Designing a minibinder for a Desulfocurvibacter africanus acetyltransferase

Our starting design is a three-helix minibinder of 65 residues, modelled against a ribosomal protein N-acetylase from Desulfocurvibacter africanus, or possibly one domain of it.

Target: MAFPHEIETPRLRLVAGTPALAQAALQSPNRFAALLGAYPDPGWPTPIIGGALTYFADTLASHPERTGWLIWYVIRKSDPAGGRVIGSTGFNGMPDEDGSVRVGFSIVDTHRGHGYATEAVKAMMDWAFAHGAKRCYSQTFSENVSAIRVLEKCGMTFAGELEEGMVIYEKVKA

Starting binder: SEEEQEKFAELLPELEELAERAKSEESKKLADRVFGLVWNLPEETALERFRRFVRKLREEVEEEQ

Backbone model:
Amino acid sequence: MAFPHEIETPRLRLVAGTPALAQAALQSPNRFAALLGAYPDPGWPTPIIGGALTYFADTLASHPERTGWLIWYVIRKSDPAGGRVIGSTGFNGMPDEDGSVRVGFSIVDTHRGHGYATEAVKAMMDWAFAHGAKRCYSQTFSENVSAIRVLEKCGMTFAGELEEGMVIYEKVKA
Amino acid sequence: SEEEQEKFAELLPELEELAERAKSEESKKLADRVFGLVWNLPEETALERFRRFVRKLREEVEEEQ
Repeated sequence: MAFPHEIETPRLRLVAGTPALAQAALQSPNRFAALLGAYPDPGWPTPIIGGALTYFADTLASHPERTGWLIWYVIRKSDPAGGRVIGSTGFNGMPDEDGSVRVGFSIVDTHRGHGYATEAVKAMMDWAFAHGAKRCYSQTFSENVSAIRVLEKCGMTFAGELEEGMVIYEKVKA
Repeated sequence: SEEEQEKFAELLPELEELAERAKSEESKKLADRVFGLVWNLPEETALERFRRFVRKLREEVEEEQ
């Protein structure tokens, strides 16, 4: 089955959530796996992504034109049965009027430390720049050293601080 | 956990409603940042941080009313 937006990396398939995929993820793990061609790790969805499944499903149903600019599923290709969903990546909407888009990731804890987040976010930013973004930014907290390292390895640079220890990293289209 | 997932799911509709009611640039920017917390959170403190930011947004939106 062809997806509207899918990216291949050396170890990953990244598949954009569509109205159908997001609805399936909310309703049935078996339906989700059948549509996606990969099945979720026992730790997927991570808790906050799991809590956001209704939000993604409702938003994509109401605004299917936002496909590609919300959740994407991170699939490790080496796993049997078409691969394993080991995390999520994506954005919080289409680029704003300045061409800026927020990007992020959430990898299942037992799969962290293998460079998957870096591999995924690099591909996401390339996709975003190819589809109209001029700037990608990402936020985390200053004590989240591992997330900061991912952003730095992706070529993002520190762009400022916000309240309560929040830090912003960014990359501008070359 | 499934319990944590359900607690996040309870907060998201409130976040959406507050974001629609936000009037000032400050409260709109805060709402946008809270939506961004779906990404890059340390799991150990994620729920507490999300709750705090939703509460902060609620207070700002209610002061604008």

Binder helix 1 lies along the target's helical stretch from P47 to Y55. The loop after helix 2 sets W39 and N40 against the target's strands around G90 and F105, while helices 2 and 3 meet target F141 and the acidic E163 and E164.

All structures here are computed, and every verdict rests on a prediction of the interface, with no affinity measured. Each mutant is built on the best design so far, the baseline, and compared with it.

Mutant 1 is Q5T/W39F/R52H. Q5 rests on target G50, R52 forms a salt bridge with target E164, and W39 lies against target I49, I71 and the strands, hydrogen bonding to N92. The combination is predicted to be advantageous and becomes the baseline. T5 stays on G50, H52 hydrogen bonds to E164, and binder K56 gains a salt bridge there. F39 gives up I71, S106 and N92 but still covers G90 and G104. Glycines leave room for a flat ring, so phenylalanine may suffice, though we cannot separate the three mutations.

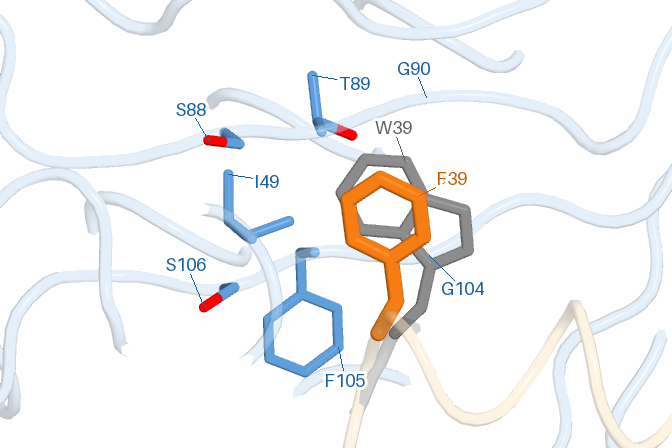
W39F, with the old side chain in gray, the new one in orange, and target residues including I49, G90, G104 and F105 in blue. Throughout, dashed lines are the polar contacts of just the one model drawn; the description keeps to bonds found in a majority of the models.

Mutant 2 is R33W/L37T/V38L. R33 touches target L162 and pairs with E163, L37 leans on target F141, and V38 only grazes the target's helix. The prediction is that this is damaging. W33 spreads over Q139, L162, E164 and M166, and L38 reaches I48 and Y55, but T37 leaves F141 and binder F50 and F53 lose contacts. Those hydrophobic losses may outweigh the gains.

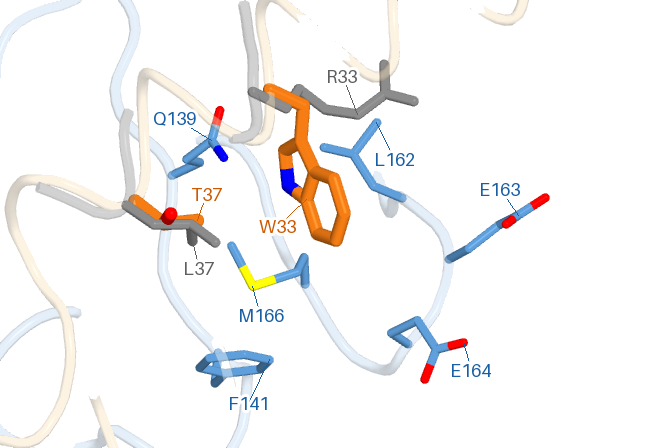
R33W and L37T beside target F141, L162, E163 and M166.

Mutant 3 is T5S/E16V/N40L. T5 touches target G50, E16 touches target Y55, and N40 hydrogen bonds to target F105, S138, Q139, T140 and N144. Together they are predicted to be severely damaging. S5 and V16 keep their partners, and S5 adds a bond to the P47 backbone, but L40 loses the whole network. Leucine has no amide to satisfy these polar groups, making it the likeliest cause.

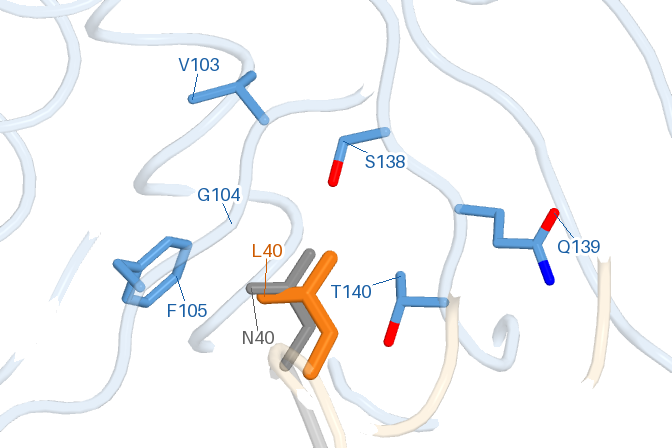
N40L among target F105, S138, Q139 and T140.

Mutant 4, E16D/L30I/F39L, alters the Y55 contact, a residue that skims target E163, and the ring on the target's strands. Heavy damage is predicted. D16 hardly reaches Y55, I30 has no lasting contact, and L39 retains only G90 and G104. Neighbouring N40 also loses its backbone-to-backbone bond with target F105, suggesting that the ring helps seat the loop.

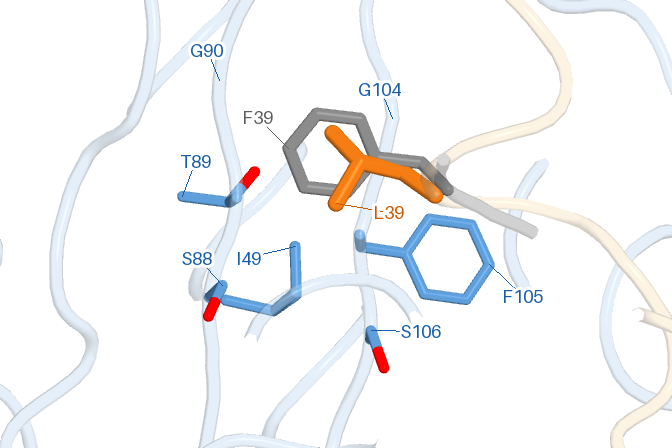
F39L with target I49, G90, G104 and F105.

Mutant 5 is T5I/F35Q, where T5 meets target G50 and F35 lies against target Y55. This pair is predicted to be very damaging. I5 adds P47, but Q35 abandons Y55, and N40 again loosens from target F105. A flexible polar side chain is probably a poor replacement for contact between aromatic rings.

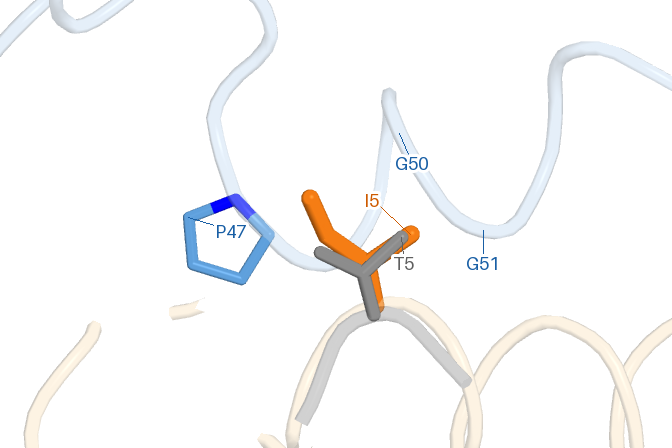
T5I next to target P47, G50 and G51.

Mutant 6, R33T/R49G, replaces two arginines: R33 contacts target Q139, L162 and E163, while R49 rests on target F141 and pairs with E143. The change is predicted to be strongly damaging. T33 touches only M166, G49 holds nothing, and binder L37 slips off F141. Uncovering that ring is a plausible cost, and glycine may also weaken helix 3.

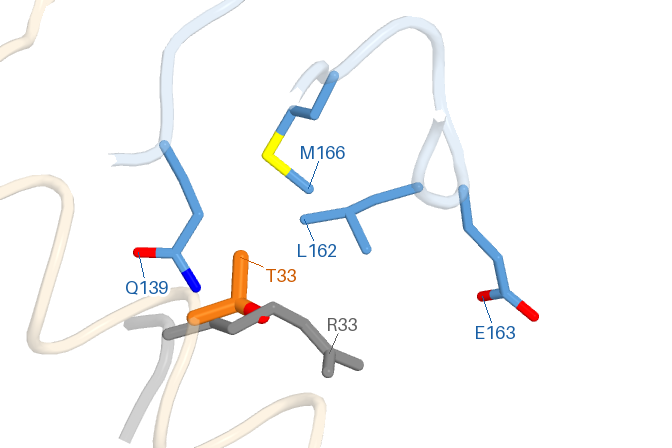
R33T near target Q139, L162, E163 and M166.

Mutant 7 is A9K/V38I. A9 sits on target G51, and V38 falls just short of firm contact with target I48, I49, A52 and F56. These mutations are predicted to be advantageous, and both join the baseline. K9 stays on G51, while I38 engages A52, Y55 and F56. The extra carbon plausibly fills a hydrophobic gap. Leucine here came in a damaging set, so shape or the accompanying mutations may matter too.

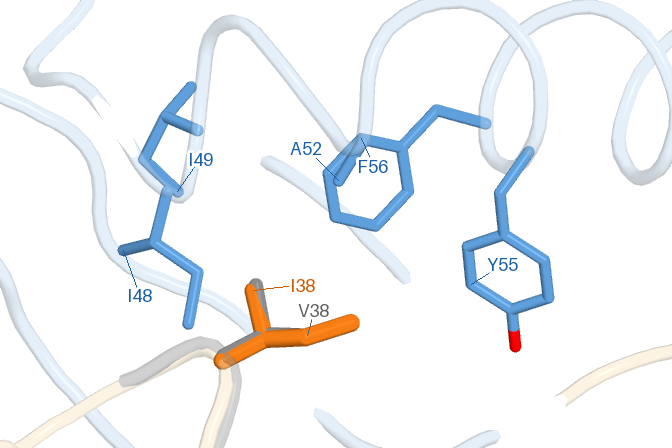
V38I facing target A52, Y55 and F56.

Mutant 8 is T5L/F35I/F53M. The old residues touch target G50, target Y55, and the target's F141, E164 and M166 patch, respectively. The computed result is severely damaging. L5 shifts to P47, I35 scarcely meets Y55, and M53 keeps only E164. The replacements are all hydrophobic, so these sites may need the breadth of a ring as well.

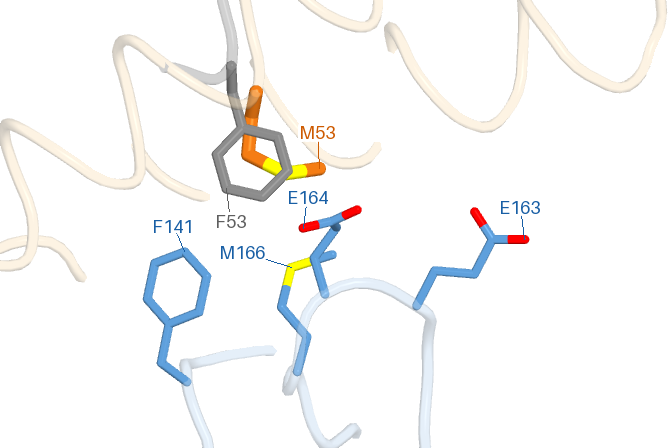
F53M with target F141, E164 and M166.

Mutant 9, R49Y/F50I, changes the arginine spanning target F141 and E143 and the ring on target I48. It is predicted to be highly damaging. Y49 keeps F141 but cannot form the salt bridge, and I50 loses the target. Binder I38 and A46 now touch I48, apparently without making up for these losses.

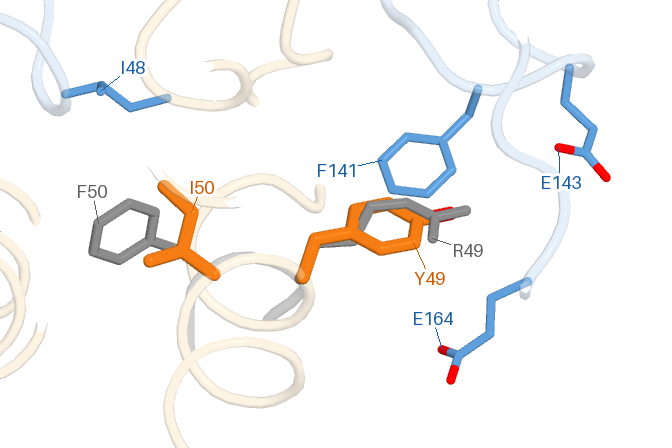
R49Y and F50I with target I48, F141 and E143.

Mutant 10 is E16K/L37G. E16 touches target Y55, close to the like-charged D58, and L37 covers target F141. We get a prediction of major damage. K16 finds no steady partner, even with D58 nearby, and G37 leaves F141. Losing the leucine probably costs both hydrophobic contact and helix stability.

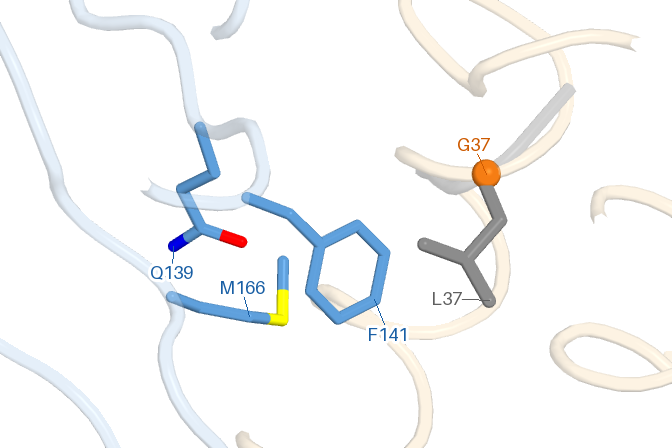
L37G near target Q139, F141 and M166.

Mutant 11 is L12I/R33I. L12 rests on target G51 and A52; R33 contacts target Q139, L162 and E163. The pair is predicted to be advantageous and is carried forward. I12 keeps the same partners. I33 preserves the backbone bond to Q139 and trades the salt bridge for contact with M166 alongside L162, while binder F39 gains target F56. Since tryptophan and threonine appeared in damaging sets, a medium-sized hydrophobic residue may fit best, though none was tested alone.

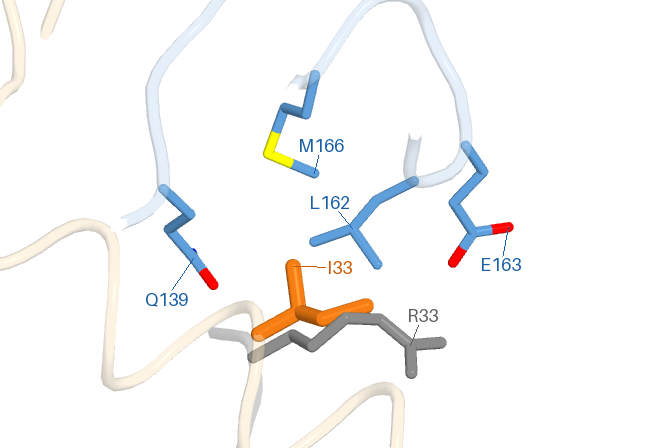
R33I beside target Q139, L162, E163 and M166.

Mutant 12 is E6R/F8L/Q65N. Of these, only F8 has lasting contacts, with target P47 and I48. The set is predicted to be damaging. L8 keeps both partners, so the contacts offer no clear explanation, although leucine may cover them less fully.

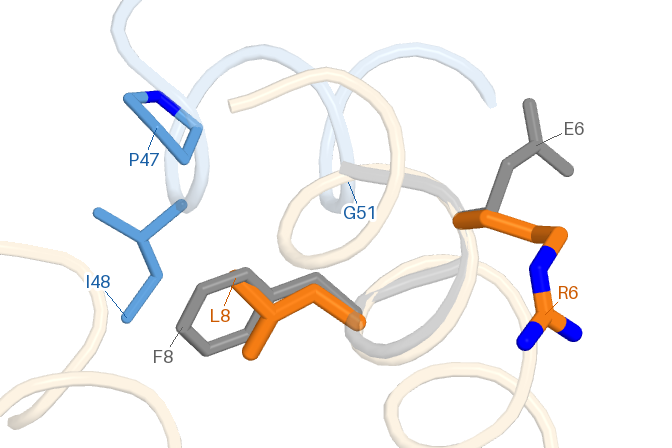
F8L and E6R, with target P47, I48 and G51.

Mutant 13, F8L/F50M, replaces both rings that meet target I48. Here the predicted damage is large. L8 and M50 still reach I48, but binder E4 loses target P47 and binder P42 loses target N144. Flexible side chains may hold this region less firmly than rings do.

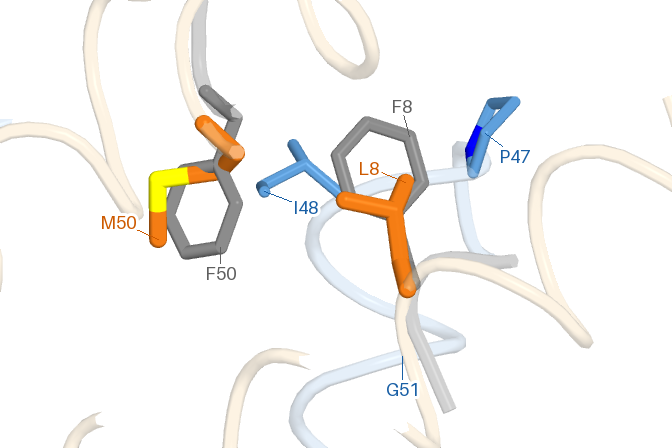
F8L and F50M around target P47 and I48.

Mutant 14 is F8L/E60L, pairing the ring on target P47 and I48 with a residue away from the interface. This is predicted to be damaging. L8 retains its partners and L60 finds none, while binder F39 loses target F56 and binder P42 loses target N144. Suspicion falls on the recurring F8L, without proof.

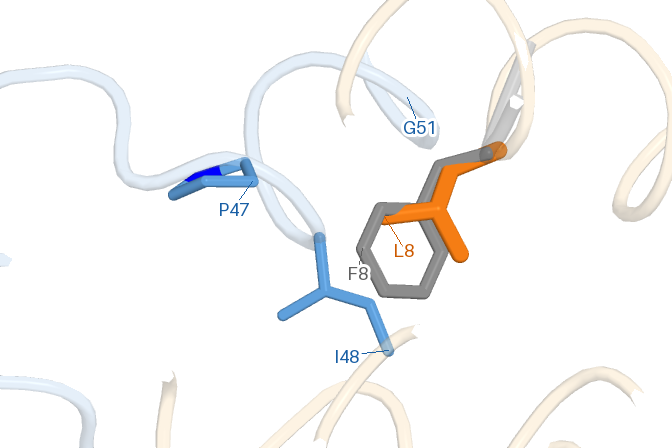
F8L against target P47, I48 and G51.

Mutant 15 is F39H/K56N. F39 covers target I49, F56 and the strands, and K56 pairs with target E163 and E164. The prediction comes out as damaging. H39 bonds to the target backbone at F91 and F105, but drops I49, and N40 loses its bonds to F105. N56 forms no salt bridge. A polar ring displacing its neighbour's bonds and a missing charge could each contribute.

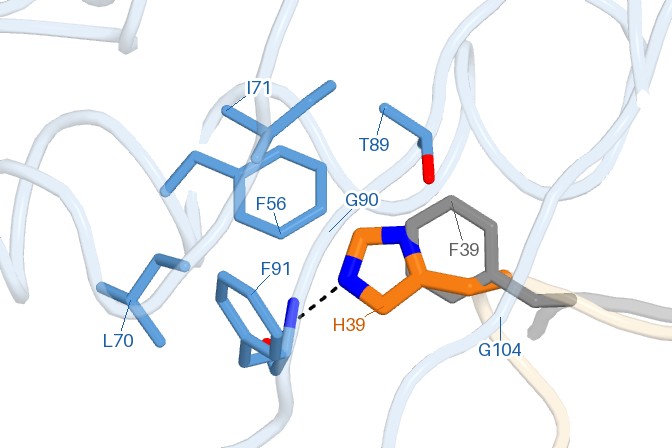
H39 replacing F39 among target F56, I71, G90, F91 and G104.

Mutant 16 is E4F/T5N/K56L. E4 touches target P47, T5 touches target G50, and K56 bridges target E163 and E164. Severe damage is predicted. F4 and N5 both settle on P47, with N5 leaving G50, and L56 only brushes E164. Taking a positive charge from that acidic pair is again a likely cost.

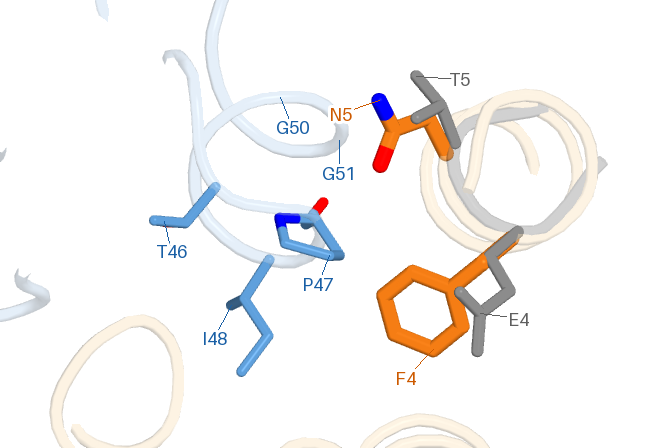
T5N and E4F near target P47, I48 and G50.

Mutant 17, F8L/E16A, shrinks the residues on target P47 and I48 and on target Y55. It is predicted to be strongly damaging. Both keep their partners, though binder E4 loses P47 and binder F39 loses target F56. The drop exceeds that with F8L/E60L, hinting that glutamate's length or polarity matters at position 16.

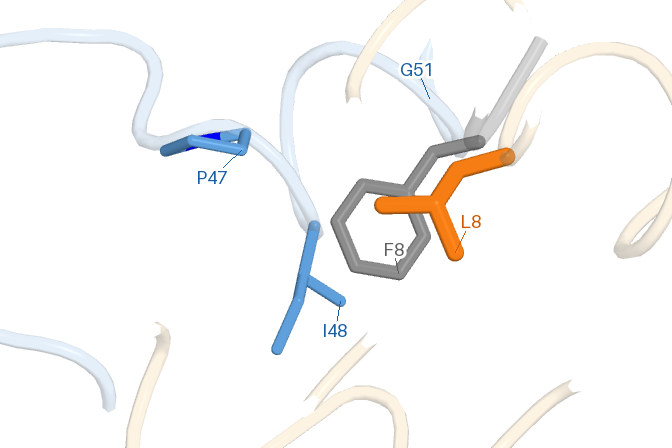
F8L with target P47, I48 and G51.

Mutant 18 is F8L/F35L/E48A. F8 meets target P47 and I48, F35 meets target Y55, and E48 has no lasting contact. This combination is predicted to be very damaging. Both leucines keep those partners, and binder E4 loses P47. The contacts explain little, but the result fits a preference for rings at both positions.

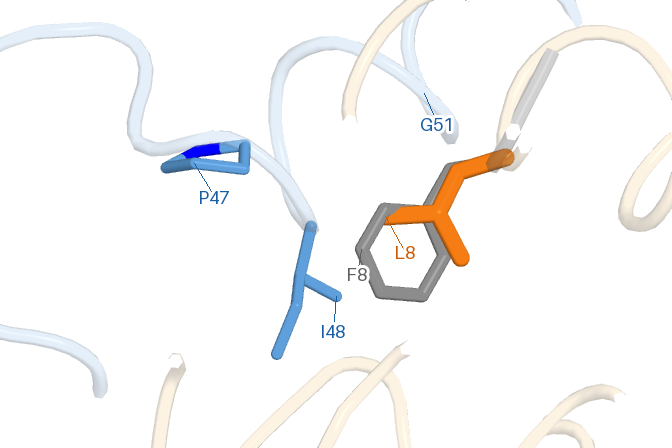
F8L beside target P47, I48 and G51.

The best design is mutant 11, which carries Q5T/A9K/L12I/R33I/V38I/W39F/R52H. Its interface is confidently modelled and is predicted to be far better than the one we started with.

Final binder: SEEETEKFKELIPELEELAERAKSEESKKLADIVFGLIFNLPEETALERFRHFVRKLREEVEEEQ

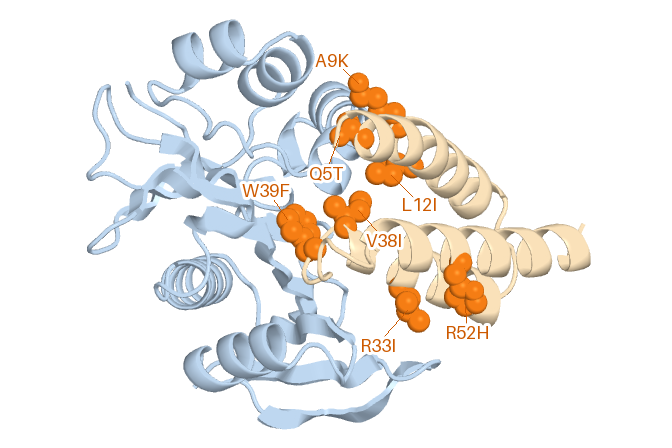
The final complex, with the target in pale blue, the binder in pale orange, and side chains that differ from the start as orange spheres.

So what does this target want? Because the mutations came in groups, our reading of each position is an inference. The predictions favor a loop with phenylalanine at binder position 39, over the target's strand glycines, and asparagine at 40 to supply hydrogen bonds. Along the target's helix, they favor binder F8 and F50 on I48, F35 and E16 on Y55, T5 on G50, and isoleucines at 12 and 38 by A52. Across the site, they favor binder L37, R49 and F53 around target F141, I33 on target L162 and M166, and the positive charges of R49 and K56 facing target E143, E163 and E164.

The predictions argue against swapping the interface phenylalanines for aliphatic or polar residues, putting glycine in the contacting helices, or removing the amide at binder position 40 or the charge at 49 or 56. They favor hydrophobic side chains sized to their sites, with the loop's hydrogen bonds kept intact.